# An antibody Fv against a DUF4131 domain-containing protein

The target was a DUF4131 domain-containing protein from Thermodesulfobacteriales: MKKLSLSILFLVLAAGAFWYMKHHGHKAYTVEEVLSQASALNGQRVCVRGTVRKPFSALVAGYFRLEGASGTSLHVITNGAVPQPETKTTVCGTFREAYRLGALSLPVIIVP

The starting Fv, with its heavy chain (HC) and light chain (LC) each numbered sequentially: VH: QVQLVQSGAEVKKPGSSVKVSCKASGGTFSKSTYSWVRQAPGQGLEWMGGIDPSDGATNYAQKFQGRVTITADESTSTAYMELSSLRSEDTAVYYCARGLSKYTDNAFAVWGQGTTVTVSS VL: QSVLTQPPSVSEAPRQRVTISCSGSSSNIGDGFANWYQQLPGKAPKLLIYYNFKRASGVSDRFSGSKSGTSASLAISGLQSEDEADYYCAALDISLAAIVFGGGTQLTVL

Backbone model:
Amino acid sequence: MKKLSLSILFLVLAAGAFWYMKHHGHKAYTVEEVLSQASALNGQRVCVRGTVRKPFSALVAGYFRLEGASGTSLHVITNGAVPQPETKTTVCGTFREAYRLGALSLPVIIVP
Amino acid sequence: QVQLVQSGAEVKKPGSSVKVSCKASGGTFSKSTYSWVRQAPGQGLEWMGGIDPSDGATNYAQKFQGRVTITADESTSTAYMELSSLRSEDTAVYYCARGLSKYTDNAFAVWGQGTTVTVSS
Amino acid sequence: QSVLTQPPSVSEAPRQRVTISCSGSSSNIGDGFANWYQQLPGKAPKLLIYYNFKRASGVSDRFSGSKSGTSASLAISGLQSEDEADYYCAALDISLAAIVFGGGTQLTVL
């Protein structure tokens, strides 16, 4: 290709990639946004930002709450690793709206 | 639209048992959970327990543990609550309630009409 | 004694705003969610709010919910005579593995 034609193609692709990343990049949900869309997000991988509360770690399982600006929280279940308490973080995992506790349920994020 | 229809009023003597039924129509019975909530005259709501019909798992409030049994029959789309060793303070309206779809954490969106149970000598 | 604490009664004039509080603990409202129910006289309860803030289908936007720490609030704006009812908060208590209710609040519209 001619040098000028390659330059134009690069600019078009770069602009498209920038536009796509600006509008379709990994958006971290707030806790409130996930819960407002809970049925649509059920079973999907999401990234959620919030403040870590009450982390607990055991040999093969970890747990913490991820608290949003409203004080509303999601429960996060991990394979053991947990973030530092009282820090702001983004957690990515599978959202389950109806994670079972016998006949009761709660929404959770499951981190592989 | 899911509807819950409960069995009729009961008058019982102390020490006996009562079994209340809750028939669901509309929707898929095993794709939600069912709870029992009672209300004594002039009093508030009190959760007794619940069941997931898909696997029979139950949870009971500690106050009723050992006296309450909650069951479900998928073939008839009916949940049951049996309360034994009845006392006068068990006089109440007993409601069944269904969770708001399979995705919601125990928000009771559909309620039966209630069953009055009167326990008297 | 109910696990969740509500005022026994509140009253307010028509077209005004009222709030109903619900005080819980870390194992219920703190870690979980408040749900709100309306019970008209002689009727079964009706779900108003779940996930602290989300209105159930068909519920007027005059009703709103919020949570702060271990407490939740139901707000009703533009009060109407048909809002006279008992209002209950409820939550999953994770440590009890049980649903817990507040004692109820009787709303009078004067």

Every structure and every effect on binding described here came from computational prediction, and none was measured.

## The two sides of the site

The first trial combined HC N59G with LC Y51E, and computed binding went down sharply. In the starting design, HC N59 in CDR-H2 hydrogen-bonded to the backbone of target A103 and lay against L104. LC Y51 in CDR-L2 rested its ring on target L35 and P107.

The variant could not be placed reliably on the target, so there were no new contacts to inspect. Glycine has no side chain to make that hydrogen bond, and glutamate is a poor partner for leucine and proline. Either swap could have done the damage, and the starting design remained the running best.

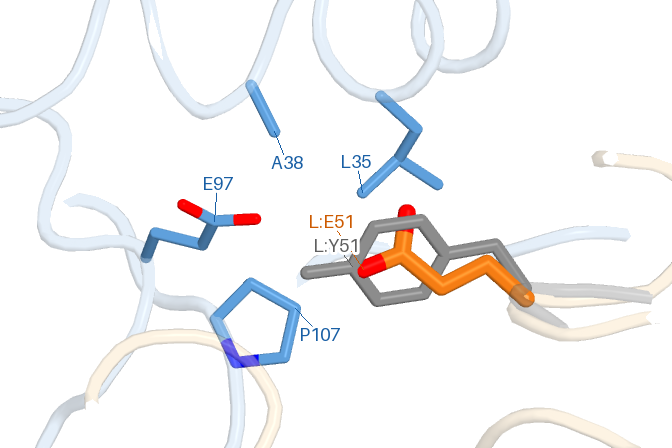
LC Y51E, with the variant laid onto the earlier pose near target L35, A38, E97 and P107; in the close-ups the old side chain is gray, the new one orange and target residues blue. The close-ups each come from a single predicted structure, whose polar contacts are dashed; the discussion ignores those that don't recur across predictions.

Next came HC Y103D with LC G32P, a pair that was predicted to bind worse. HC Y103, in CDR-H3, had leaned on target N42 and E97. The aspartate found a hydrogen bond to N42, but it also put a negative charge beside E97, and that repulsion may have outweighed the gain. LC position 32 made no lasting contact as either glycine or proline, although proline could have constrained its loop. Both swaps were dropped.

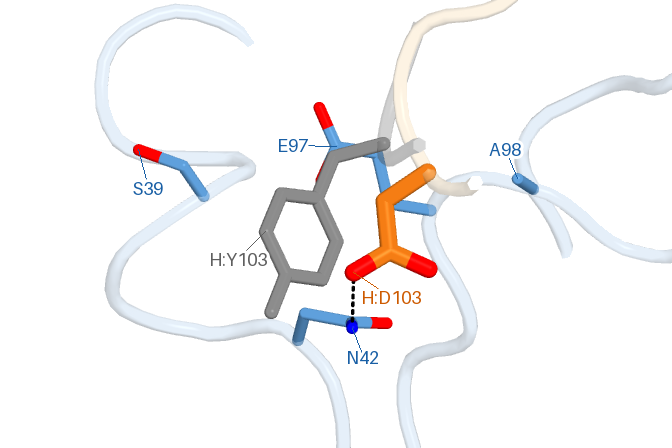
HC Y103D near target S39, N42, E97 and A98.

## The light chain at the helix and the neighbouring strand

With LC K54L alone, predicted binding was greatly improved. This CDR-L2 lysine had lain against S36 on the target's helix and hydrogen-bonded to its backbone. Leucine kept the contact and gave up the hydrogen bond. Elsewhere, the salt bridge from HC D55 to target R100 disappeared.

Why would a design with fewer polar contacts do so much better? The contacts alone did not explain it. One possibility is that leucine covers this part of the helix without the cost of stripping water from a charged group. This design became the running best.

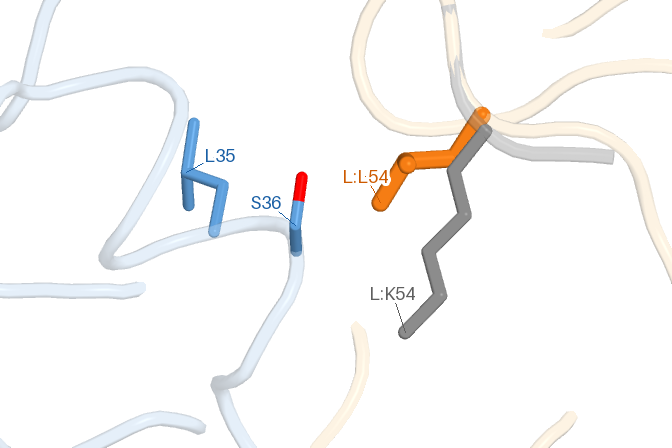
LC K54L beside target L35 and S36.

The following trial added just a hydroxyl group, through LC F33Y in CDR-L1, and computed binding went up. Phenylalanine had sat against target L35, T72 and P107. Tyrosine kept T72 and P107, exchanged L35 for S73, and hydrogen-bonded to the S73 backbone. Contacts also appeared from HC T104 to target E97 and from LC I94 to target L106.

A strand can leave backbone groups exposed, and tyrosine probably helped by satisfying one while retaining the ring's packing. The swap was carried forward.

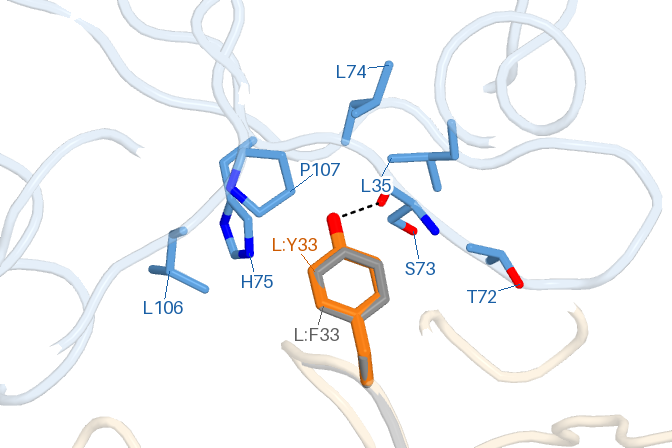
LC F33Y, with the old binder laid onto the new pose, among target L35, T72, S73, L74, H75, L106 and P107.

## Around the target's turn at G102 and A103

HC N59D was then tried by itself and was predicted to bind worse. Asparagine had hydrogen-bonded to the backbone of target A103 and touched L104. Aspartate bonded to the backbone of both and nestled against G102, A103 and L104, while HC T104 traded its packing on target E97 for a hydrogen bond.

So the interface looked richer, yet the prediction fell. A likely reason is that a carboxylate is costly to bury against an uncharged, rather greasy turn. The running best kept its asparagine.

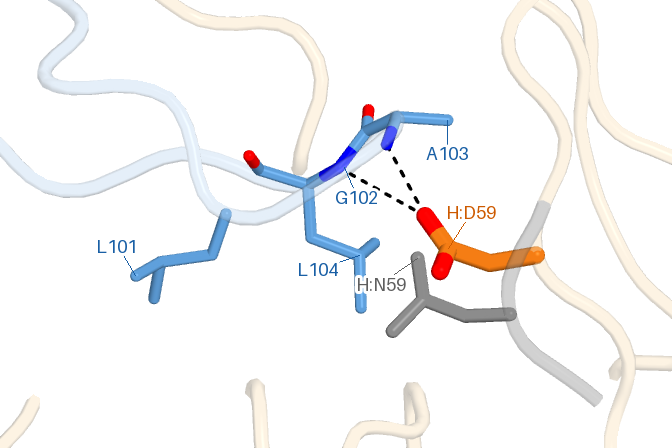
HC N59D beside target L101, G102, A103 and L104.

LC A98S, in CDR-L3, left predicted binding essentially unchanged. Alanine only grazed target L104, and serine did the same, so the new hydroxyl apparently had little to work with. HC T104 lost its contact with target E97 at no evident cost. The swap was not kept.

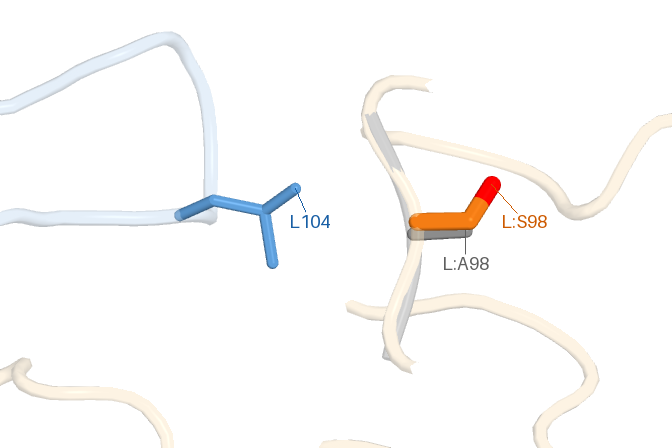
LC A98S near target L104.

For HC T33E, in CDR-H1, computed binding stayed about level. Threonine had just brushed target A103, and glutamate got no closer. It formed no salt bridge with the nearby target R100, and the contact between HC T104 and target E97 again dropped out. Threonine stayed in the running best.

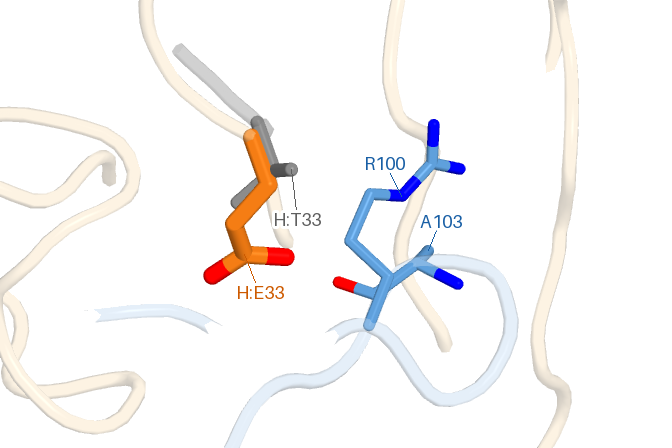
HC T33E near target R100 and A103.

The next trial paired HC T33V with LC I94L, and predicted binding was improved. Valine is shaped like threonine, with a methyl in place of the hydroxyl, and it settled against target A103 where threonine had hardly reached. HC N59 also closed in on A103, while HC T104 let go of target E97. In CDR-L3, leucine packed against target L106, as isoleucine had.

A snugger nonpolar fit around A103 was a plausible explanation, but the leucine might have contributed too. Both swaps entered the running best.

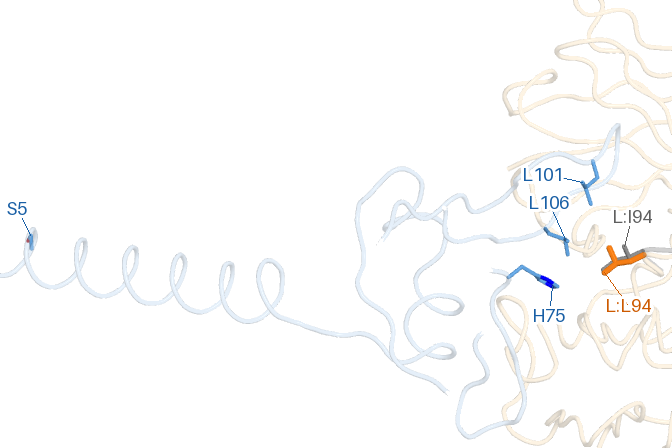
LC I94L with target S5, H75, L101 and L106.

## Near P107, E97 and the turn

When HC Y103F was combined with LC Y33D, the design was predicted to bind far worse. HC Y103 by now only skimmed target E97 and A98, and phenylalanine rested against E97. The bigger change was at LC position 33. Tyrosine had covered target T72, S73 and P107 and bonded to the S73 backbone, whereas the short aspartate scarcely reached any of them.

New contacts elsewhere, including a hydrogen bond from the LC G30 backbone to target R65, did not compensate. Losing the LC ring was the likelier cause, although this trial did not isolate it. Neither swap was retained.

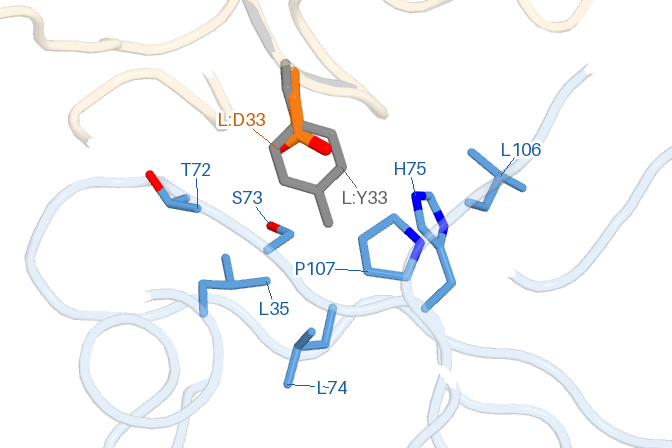
LC Y33D among target L35, T72, S73, L74, H75, L106 and P107.

HC N59D returned, this time with HC T104I, and predicted binding was reduced. Aspartate again bonded to the backbone of target A103 and L104, but it lost the packing that asparagine had made on L104. HC T104 had been only loosely near target E97, S105 and P107, and isoleucine merely grazed E97.

HC D105 picked up contacts with target L104 and S105, while HC A57 came away from G102. The result agreed with the earlier trial of aspartate alone and said little about the isoleucine. The running best stood.

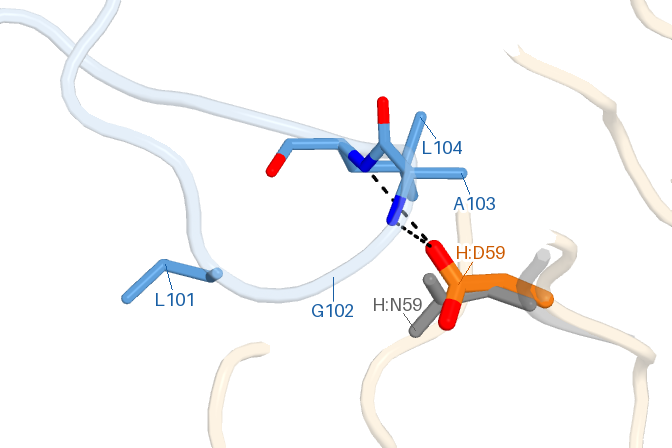
HC N59D with target L101, G102, A103 and L104.

## R100 and the nonpolar surface

Computed binding rose with HC D52Q and LC Y51W together. HC D52, in CDR-H2, had formed a salt bridge with target R100, and the neutral glutamine lay against that arginine instead. Tryptophan kept the tyrosine's hold on target L35 and P107 and extended it to A38. LC Y33 also gained contact with target L106.

The broader ring plausibly covered more of the nonpolar surface between the helix and P107, which would also fit the poor showing of the variant with glutamate here. The credit could not be divided, but the pair evidently managed without the D52 salt bridge. It became the new running best.

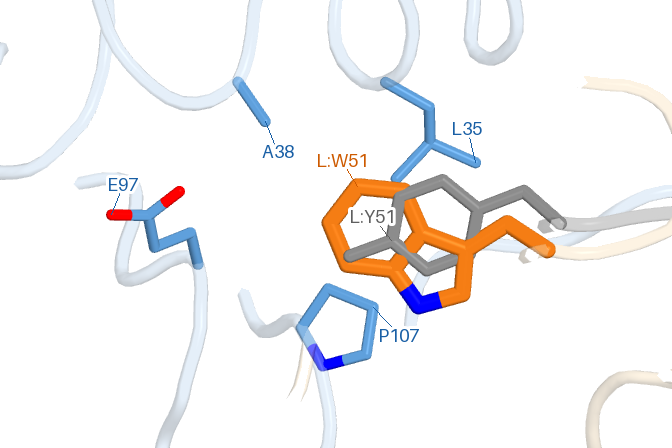
LC Y51W near target L35, A38, E97 and P107.

HC S54T with LC L92I made no real difference to predicted binding. The CDR-H2 serine had been at the fringe of target R100, and threonine made no steady contact. In CDR-L3, isoleucine lay against target L104 and L106 just as leucine had, which suggested that either aliphatic shape would do. The pair was set aside.

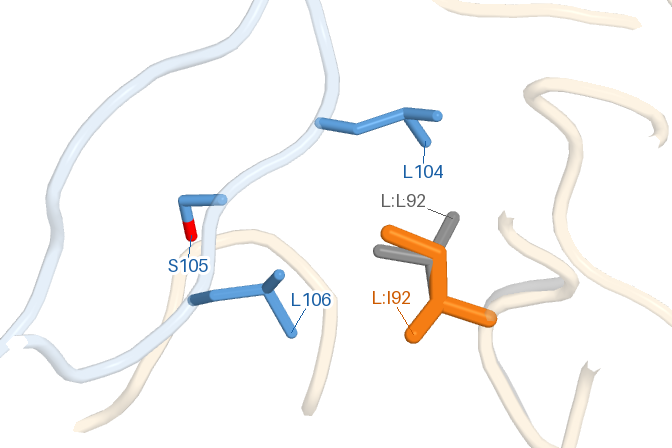
LC L92I beside target L104, S105 and L106.

The combination of HC N106Y and LC L92W was predicted to bind worse. HC N106, in CDR-H3, had hydrogen-bonded to the backbone of target S105. Tyrosine bonded to the A103 backbone instead and leaned on L104. At LC position 92, tryptophan touched target A103 and L104 but lost the leucine's contact with L106.

Although HC Q52 gained a hydrogen bond to target R100, HC V33, W47 and A57 all lost their packing on the turn. The large rings may have crowded this region and pushed it away from its partners. Both swaps were discarded.

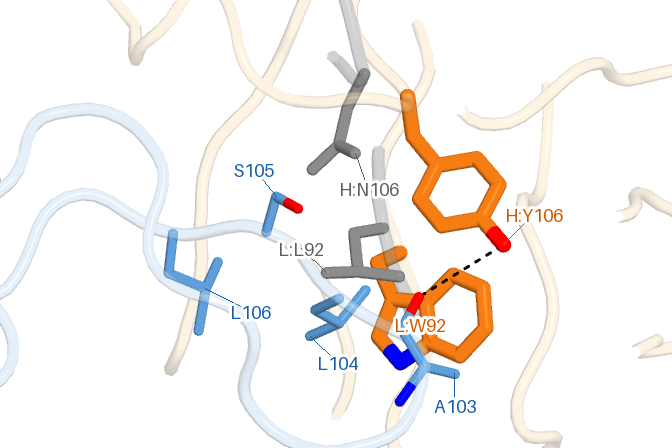
LC L92W and HC N106Y around target A103, L104, S105 and L106.

## The helix and the CDR-H2 tip

LC L54H lowered computed binding. Leucine in the running best lay against target L35 and S36. Histidine kept that packing and added hydrogen bonds to the backbone of both residues and to the S36 side chain.

Lysine and histidine had now each offered hydrogen bonds here, and each had fared worse than leucine. The inference was that nonpolar cover suited this spot, perhaps because those bonds did not repay the loss of water around a polar side chain. Leucine stayed.

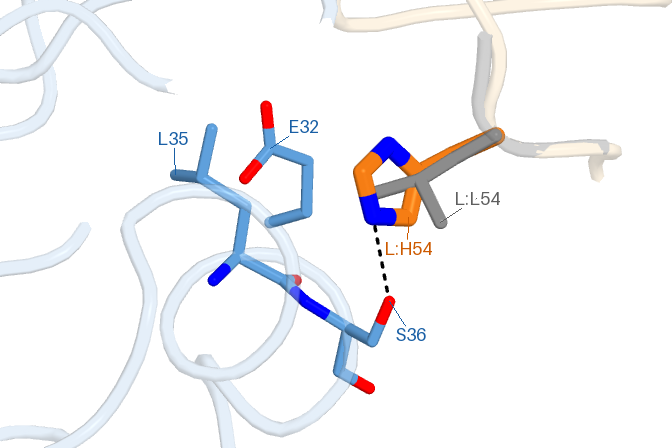
LC L54H near target E32, L35 and S36.

With HC S54N and HC D55G, predicted binding was much the same. Serine had only brushed target R100, while HC D55 was once more forming a salt bridge with it. Neither replacement held a contact with the target. R100 instead met the backbone of HC K31 and the side chain of HC V33, so either the salt bridge was worth little or these contacts made up for it. The running best did not change.

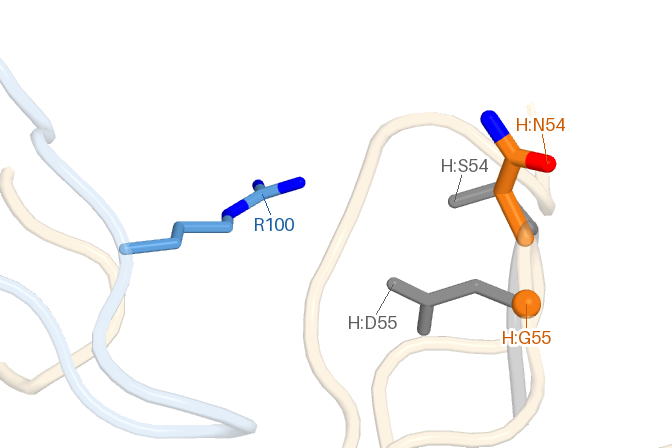
HC D55G and HC S54N near target R100.

## What this target wants from a binder

The best design overall carried HC T33V and D52Q, along with LC F33Y, Y51W, K54L and I94L. It was predicted to bind far better than the start, with a confidently modelled interface.

Its sequence was: VH: QVQLVQSGAEVKKPGSSVKVSCKASGGTFSKSVYSWVRQAPGQGLEWMGGIQPSDGATNYAQKFQGRVTITADESTSTAYMELSSLRSEDTAVYYCARGLSKYTDNAFAVWGQGTTVTVSS VL: QSVLTQPPSVSEAPRQRVTISCSGSSSNIGDGYANWYQQLPGKAPKLLIYWNFLRASGVSDRFSGSKSGTSASLAISGLQSEDEADYYCAALDLSLAAIVFGGGTQLTVL

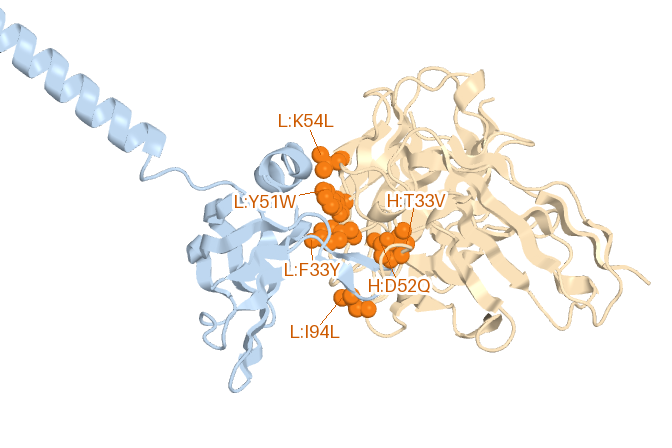
The whole final complex, with the target pale blue, the binder pale orange and the side chains that differ from the start shown as orange spheres.

At the helix and the neighbouring strand, the predictions favored nonpolar and aromatic cover. The clearest single gains were leucine at LC 54, against target L35 and S36, and tyrosine at LC 33, packing on T72 and P107 while bonding to the S73 backbone. Tryptophan at LC 51, spanning target L35, A38 and P107, was favored as part of a pair.

Along target G102 to L106, the favored design used moderately sized nonpolar side chains: valine at HC 33, leucine or isoleucine at LC 92, and leucine at LC 94. Neutral asparagines at HC 59 and HC 106 held the target's backbone. HC W47 and LC I99 against target L104, and the salt bridges from LC D31 to target K54 and R65, were also part of the final interface but were never varied.

The predictions argued against aspartate at HC 59 and against lysine or histidine at LC 54. With less certainty, since the swaps came in pairs, they also disfavored acids in place of the rings at LC 33, LC 51 and HC 103, and bulky rings at LC 92 and HC 106 together. Individual salt bridges to target R100 appeared dispensable, and extra hydrogen bonds were no guarantee of better predicted binding.